User: The target is a DUF4286 domain-containing protein: MATVLFMVKASIPKEKEEAFNRWYDEVHVPMFLQFNGAVSARRYKAILGEDKYQYLAMYELKDEATFQKLMDSDHFKALKADYDAKFGSVSERARVAYVQVFP

The starting nanobody is: QVQLQESGGGLVQPGGSLRLSCAASGFTFSSNYMYWVRQAPEKGLEWVSTILLDNDDTYYKDSVKGRFTVSRDNAKNTLYLQMNSLKPEDAAQYYCAKLKPIPRGQAIRAGDYLYRGQGTQVTVSS

Predicted starting complex, target first:
């Protein structure tokens, strides 16, 4: 089955960066991975170019149907609400998703 | 070695209450974020709640907000979950959990990134 990459870019002010990264790594990502059909996650920091967003969370979902269930789920609503409560006033996000076409 | 022991589960009627406890040892409890997760038959693990280092920083799955309260006692190395207004959909095996150390560069894979205990069963029936 073709997998899906769900990617969330985020901005964060420098003075909030340490707390944001600890929270993201230790709270947000583990909660995401509790969703049935979430396969794995990694986070990346921008190193080239001028990007509004310094951080990228990359989640792998097992297929497109699972991704659609995630988007419609109470679990995803809770993840967004928790983020907004903690960092919503200082952090902007952009979300994109891609379905695997190769191999 | 990390040890987590859940207790306090049982059979309750809808609308009832239970208080779960989790005794922790083998790590510095007060410097670790803690989690409650649950699993119903034929379902994956479902996140319920997270507590940071003190009782002021807590997070809940939407369906349990206002009904469940997570707390910790750092002096006793104990995590709690107060569950009120229990519903049939809350029936599950409940686990307390902490994050495993993850080396830099590794992907976090679903299903094997948490230490968890043996769990305690919550059954809600009329």
């Amino acid at each position: 089955m073709a997998t899906v990459l769900f990617m969330v870019k985020a901005s964060i002010p420098k003075e909030k960066e340490e707390a944001f990264n600890r929270w993201y790594d230790e709270v947000h990502v583990p909660m995401f991975l509790q969703f049935n059909g979430a396969v794995s996650a990694r986070r990346y920091k921008a190193i080239l170019g001028e990007d509004k967003y310094q951080y990228l969370a990359m989640y792998e979902l097992k297929d497109e149907a699972t991704f659609q269930k995630l988007m419609d789920s109470d679990h995803f609503k809770a993840l967004k609400a928790d983020y907004d409560a903690k960092f919503g006033s200082v952090s902007e996000r952009a979300r994109v998703a891609y379905v695997q076409v190769f191999p | 070695q990390v040890q987590l022991q859940e207790s306090g589960g049982g059979l309750v009627q809808p609308g009832g209450s239970l208080r779960l406890s989790c005794a922790a040892s083998g790590f510095t409890f007060s410097s670790n974020y803690m989690y409650w997760v649950r699993q119903a038959p034929e379902k994956g693990l479902e996140w319920v709640s997270t507590i940071l280092l003190d009782n002021d920083d807590t997070y809940y799955k939407d369906s349990v907000k206002g009904r469940f309260t997570v707390s910790r006692d750092n002096a006793k190395n104990t995590l709690y979950l107060q569950m009120n207004s229990l519903k049939p959909e809350d029936a599950a095996q409940y686990y307390c959990a902490k994050l495993k150390p993850i080396p830099r560069g590794q992907a976090i894979r679903a299903g094997d990134y948490l230490y968890r205990g043996q769990g305690t069963q919550v059954t809600v029936s009329s």

Expert: Every structure and effect described here is predicted, and none is measured.

User: Numbering sequentially along each chain, binder Thr50 in CDR2 only grazes target Val27 and Met31. Does T50S favour or disfavour binding?

Expert: It is predicted to disfavour binding, so the starting design remains the parent, the best so far against which each swap is judged. No reliable pose emerges. Serine lacks threonine's methyl group, which probably weakens an already marginal contact with two hydrophobic side chains.

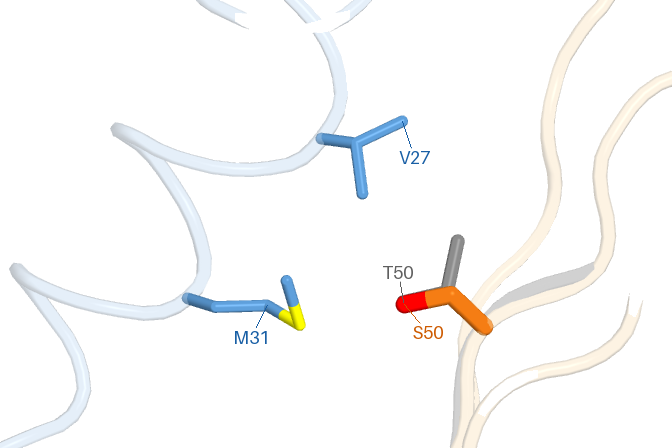
T50S overlaid on the parent's pose beside target Val27 and Met31, with the old side chain gray, the new one orange and target residues blue. Throughout, dashed lines are the polar contacts of just the one model drawn; only those that persist from model to model count as bonds in the text.

User: Binder Leu99 in CDR3 rests against target Glu26 and Pro30. What happens to binding in the L99R design?

Expert: Predicted binding goes down, and Leu99 stays. The binder can no longer be placed with confidence. Although Glu26 offers an opposite charge, this spot against the helix seems to suit a compact nonpolar side chain better than a long, charged one.

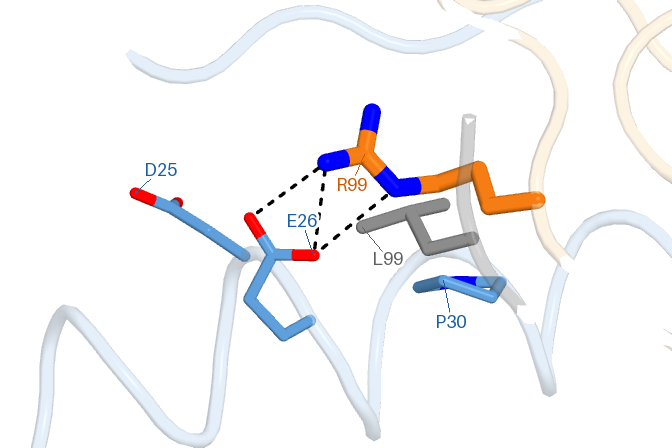
L99R with target Asp25, Glu26 and Pro30.

User: Binder Ser31 in CDR1 just brushes target Arg22. Is the binder improved by S31T?

Expert: It appears not; the prediction hardly changes, and the parent is kept. Thr31 makes no consistent contact with the target, so its extra methyl group presumably has nothing to lean on.

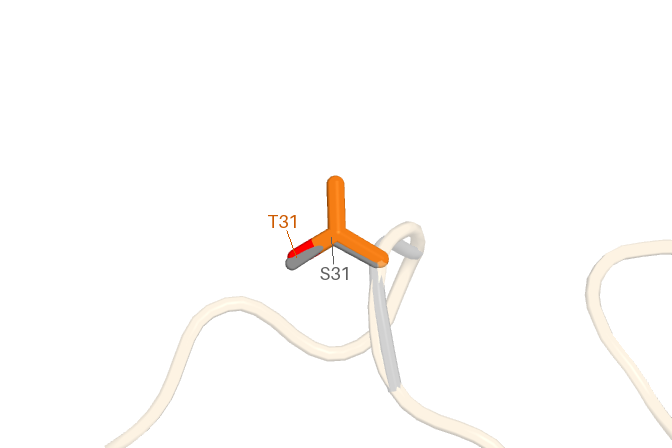
S31T, with the parent overlaid on the new pose and no target residue near enough to draw.

User: Back at binder Thr50, with its faint contact to target Val27 and Met31, does T50I favour or disfavour binding?

Expert: It favours binding in the predictions, and this design becomes the parent. Ile50 packs against both residues. Elsewhere, the backbone of binder Gly105 gains a hydrogen bond to target Arg22's distant counterpart on the strand, Arg42, while framework Trp47 loses contact with target His75. Serine, threonine and isoleucine rank in order of size and hydrophobicity, which suggests that this patch rewards nonpolar coverage.

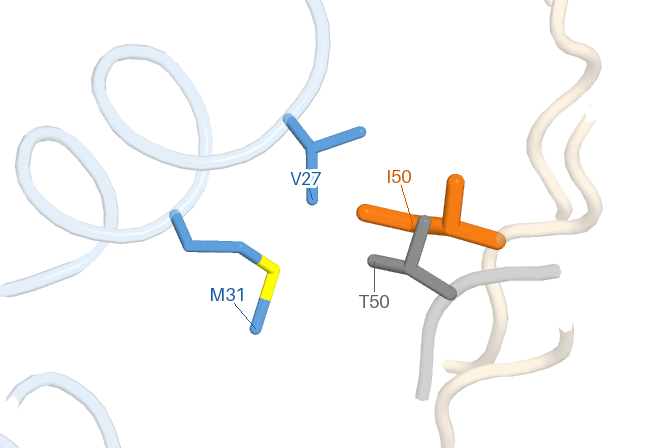
T50I with target Val27 and Met31.

User: Binder Tyr113 in CDR3 lies against target Pro30 and Leu33 and hydrogen-bonds to the Pro30 backbone. What happens to binding with Y113V?

Expert: It is expected to stay put, so the parent keeps Tyr113. Valine gives up the hydrogen bond but still touches both residues, suggesting that nonpolar contact matters more here than the hydroxyl.

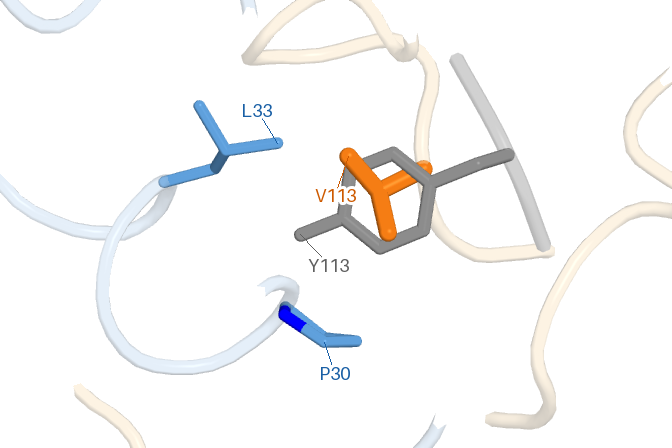
Y113V with target Pro30 and Leu33.

User: Binder Tyr33 in CDR1 contacts target Arg22, Glu26 and Val27. Binder Tyr59 in CDR2 hydrogen-bonds to target Trp23 and rests on Val27 and Asp82. Does Y33F/Y59R improve the binder?

Expert: It appears so from the predictions, and both swaps join T50I in the parent. Phe33 keeps the same three contacts. Arg59 loses those with Trp23 and Val27 but stays against Asp82 and forms a salt bridge with it, despite the nearby positive charge of target Lys86. That bridge is a plausible source of the gain, though this design cannot separate the two swaps.

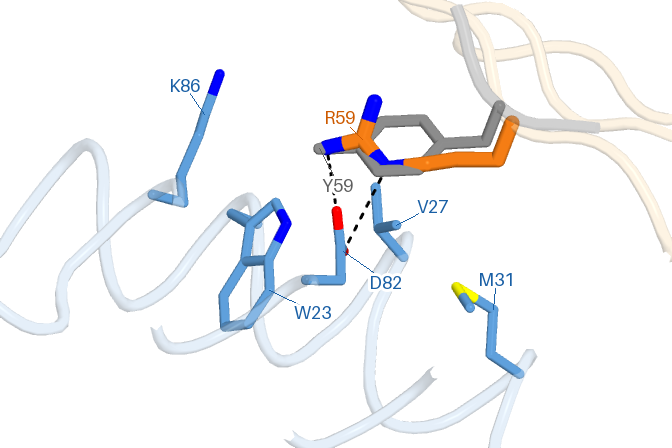
Y59R with target Trp23, Val27, Met31, Asp82 and Lys86.

User: Binder Ala107 in CDR3 sits against target Arg42. Does A107P favour or disfavour binding?

Expert: It is predicted to do neither, and Ala107 stays. Proline touches target Ser40 as well as Arg42, and binder Ile50 picks up a contact with target Val27 that the current parent lacks. The loop seems to accommodate a more rigid residue, but the added contacts bring no clear benefit.

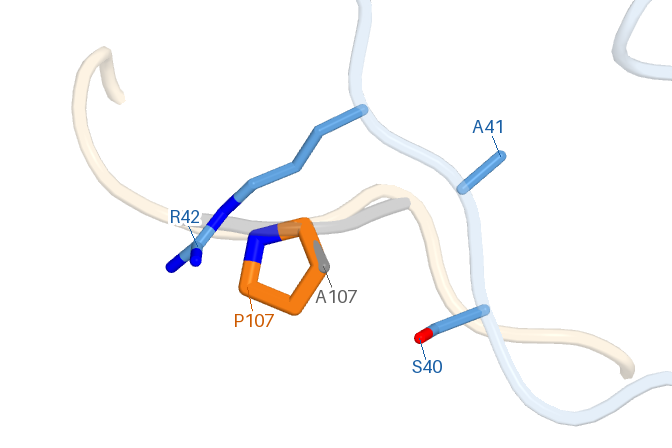
A107P with target Ser40, Ala41 and Arg42.

User: Binder Ile108 in CDR3 packs against target Leu33, and its backbone hydrogen-bonds to that of target Ala41. What happens to binding in the I108N design?

Expert: Predicted binding falls sharply, and the swap is dropped. There is no dependable pose to inspect. Asparagine is similar in size but polar, so it probably pays to shed water beside Leu33, and it may also unsettle the backbone pairing with the target's strand.

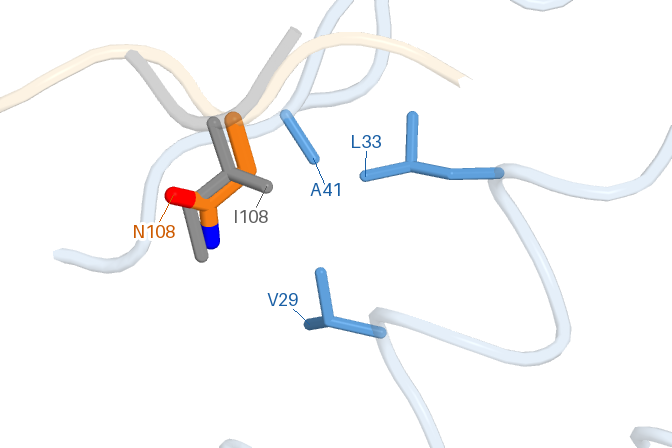
I108N with target Val29, Leu33 and Ala41.

User: In the current parent, binder Tyr113 hydrogen-bonds to target Gln34 in addition to its contacts with Pro30 and Leu33. Is this binder improved by Y113V?

Expert: It appears not; computed binding is again about level, and the parent stands. Val113 now touches only Pro30. The contacts do not explain why losing two hydrogen bonds and the Leu33 packing costs so little.

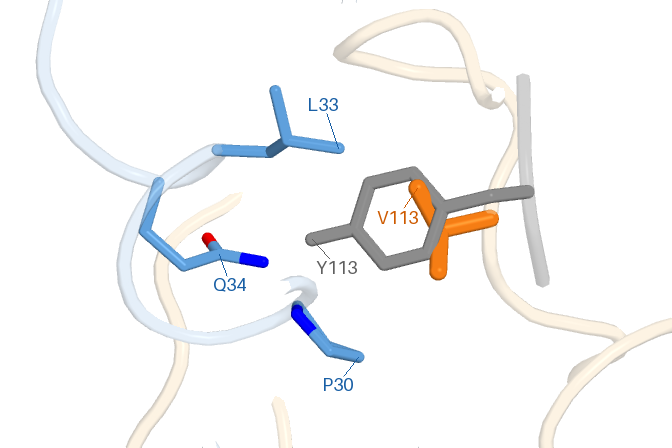
Y113V with target Pro30, Leu33 and Gln34.

User: Binder Ser31 now makes a backbone hydrogen bond to target Arg22. Does S31E favour or disfavour binding?

Expert: Neither, by prediction, so Ser31 stays. Glu31 keeps the same bond and forms no salt bridge with the arginine. A contact made through the backbone is probably indifferent to this change of side chain.

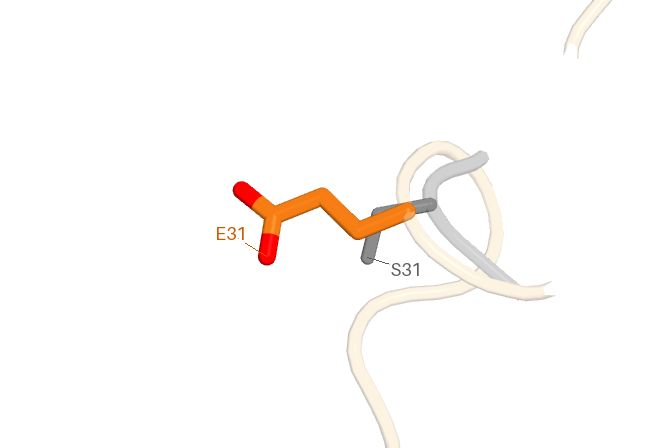
S31E, with no target residue near enough to draw.

User: In CDR2, binder Leu53 skims target Arg22, and binder Asp57 forms a salt bridge with target Lys86. What happens to binding with L53W/D57W?

Expert: It is predicted to drop steeply, and neither swap is kept. The design has no trustworthy pose. Tryptophan cannot replace aspartate's charge, and two bulky rings may crowd the loop, but the loss cannot be assigned to either swap alone.

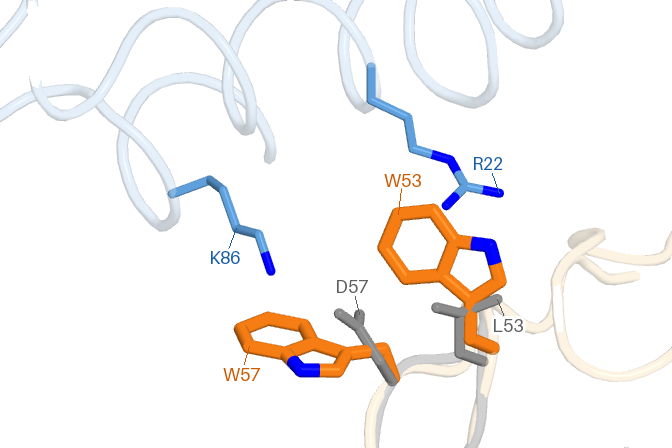
L53W/D57W overlaid on the parent's pose, with target Arg22 and Lys86.

User: Binder Tyr113 has its ring against target Pro30 and Leu33, with hydrogen bonds to the Pro30 backbone and Gln34. Does Y113F improve the binder?

Expert: Apparently not; modelled binding is much the same, and the parent is unchanged. Phenylalanine preserves the packing and loses both hydrogen bonds. The hydroxyl therefore seems to add little, perhaps because its bonds to the target merely replace bonds to water.

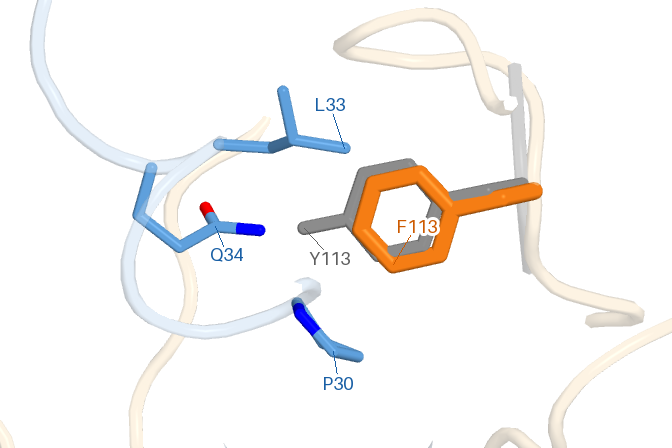
Y113F with target Pro30, Leu33 and Gln34.

User: With binder Tyr113 still contacting target Pro30, Leu33 and Gln34, does Y113I favour or disfavour binding?

Expert: It strongly disfavours binding in the predictions, so Tyr113 stays. Isoleucine touches Pro30 and Leu33 without the hydrogen bonds, and binder Trp47 loses its backbone hydrogen bond to target Gln34. That could reflect a shift in how the binder sits. Still, valine is also branched and nonpolar and is tolerated, so the size of this loss is largely unexplained.

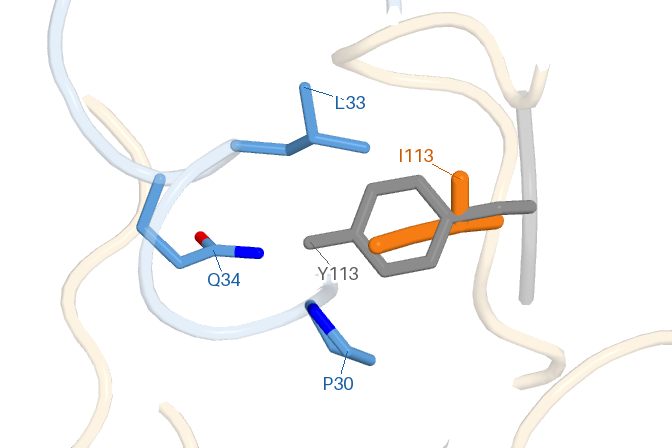
Y113I with target Pro30, Leu33 and Gln34.

User: Binder Phe33 lies across target Arg22, Glu26 and Val27. What happens to binding in the F33L design?

Expert: It is expected to go down, and the parent keeps Phe33. Leucine reaches only Glu26. A broad aromatic ring can probably span neighbouring turns of this helix in a way that the smaller, branched side chain cannot.

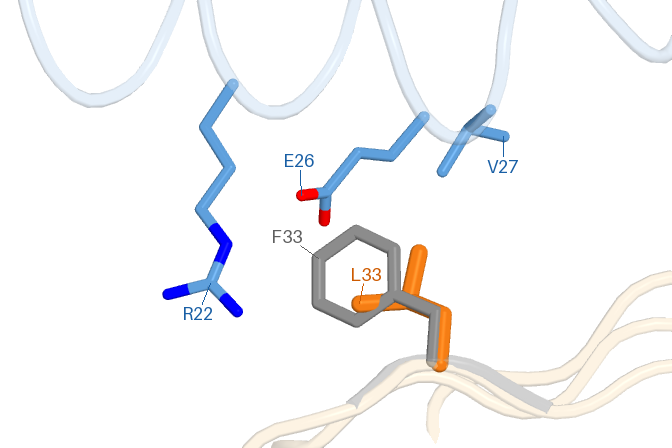
F33L with target Arg22, Glu26 and Val27.

User: Binder Asn32 in CDR1 has only a glancing contact with target Arg22. Is the binder improved by N32Q?

Expert: It appears not; the prediction is about the same, and Asn32 stays. Glutamine also just grazes Arg22, so lengthening the amide side chain by one carbon seems to reach nothing useful.

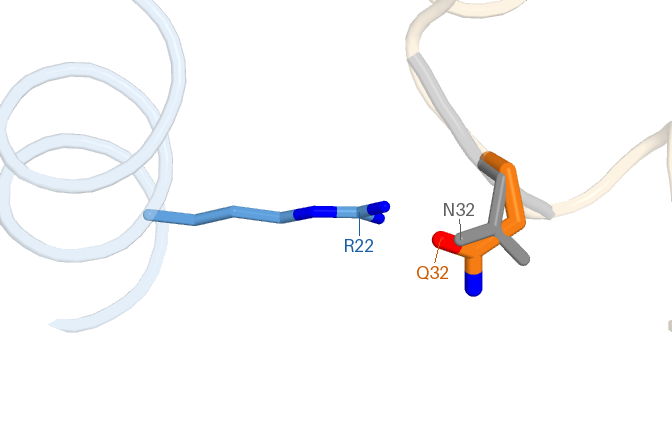
N32Q with target Arg22.

User: Binder Ile108 touches target Leu33 and pairs with the backbone of target Ala41. Does I108L favour or disfavour binding?

Expert: It is computed to do neither, and the parent stands. Leucine retains both interactions. At equal size and similar hydrophobicity, the position of the branch seems to matter little.

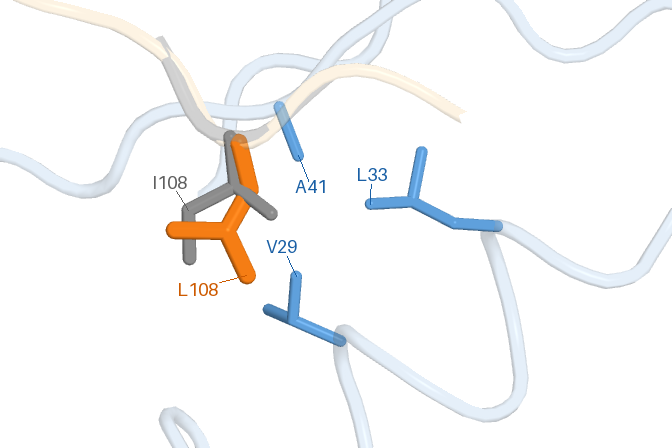
I108L with target Val29, Leu33 and Ala41.

User: Starting from those same contacts of binder Ile108 with target Leu33 and Ala41, what happens to binding with I108M?

Expert: Predicted binding goes up, and this design becomes the parent. Met108 keeps both interactions and also packs against target Pro30. Its longer, flexible side chain probably covers nonpolar surface that isoleucine and leucine do not reach, without the polarity of asparagine.

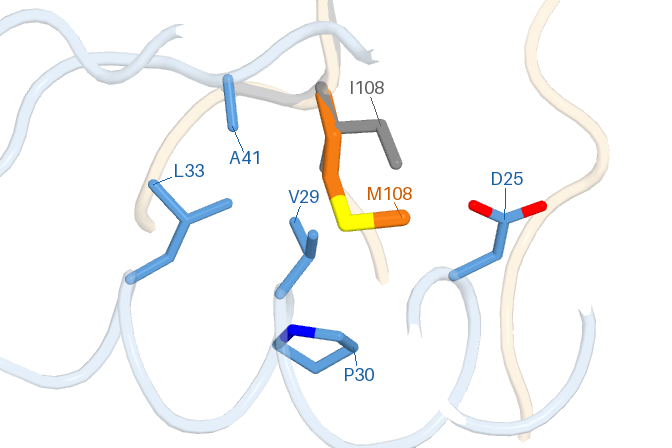
I108M with target Asp25, Val29, Pro30, Leu33 and Ala41.

User: Binder Phe33 still rests on target Arg22, Glu26 and Val27. Does F33Y improve the binder?

Expert: It appears not; predicted binding holds steady, and Phe33 stays. Tyrosine makes the same three contacts, so the ring seems to count and the hydroxyl does not. This also points to Y59R as the likelier source of the gain from Y33F/Y59R, although the parent has since acquired Met108.

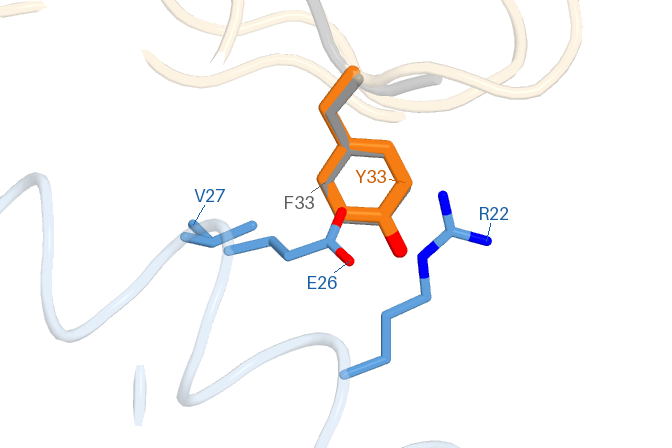
F33Y with target Arg22, Glu26 and Val27.

User: Which design ranks best overall?

Expert: The one carrying Y33F/T50I/Y59R/I108M. It is predicted to bind far better than the starting design, and its interface is modelled with confidence. Its sequence is: QVQLQESGGGLVQPGGSLRLSCAASGFTFSSNFMYWVRQAPEKGLEWVSIILLDNDDTRYKDSVKGRFTVSRDNAKNTLYLQMNSLKPEDAAQYYCAKLKPIPRGQAMRAGDYLYRGQGTQVTVSS

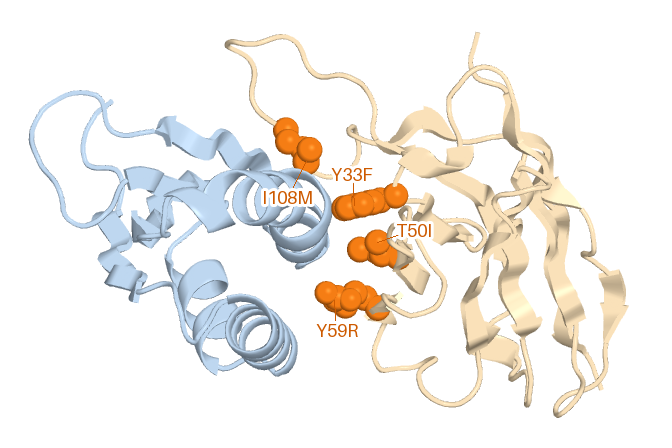
The whole final complex, with the target pale blue, the binder pale orange and the side chains that differ from the start as orange spheres.

User: What does this target want from a binder?

Expert: The predictions favour nonpolar cover along the target's helical surface from Arg22 to Gln34. On the binder, that means an aromatic ring at 33, isoleucine at 50 against target Met31, leucine at 99 against target Glu26, and a hydrophobic residue at 108, where methionine does best of those tried and reaches target Pro30 and Leu33.

Polar contacts surround this packing. Binder Arg59 and Asp57 pair with target Asp82 and Lys86, respectively, though neither position is changed alone. The backbones of binder Met108 and Ala110 bond to target strand residues Ala41 and Val39. Binder Tyr35 and Trp47 add hydrogen bonds to target Glu26 and Gln34, but no swap tests their importance.

The swaps tried at binder positions 31, 32 and 107 make little predicted difference, and position 113 accepts tyrosine, phenylalanine or valine. The predictions argue against serine at 50, leucine at 33, arginine at 99 and, most strongly, asparagine at 108, isoleucine at 113 and paired tryptophans at 53 and 57.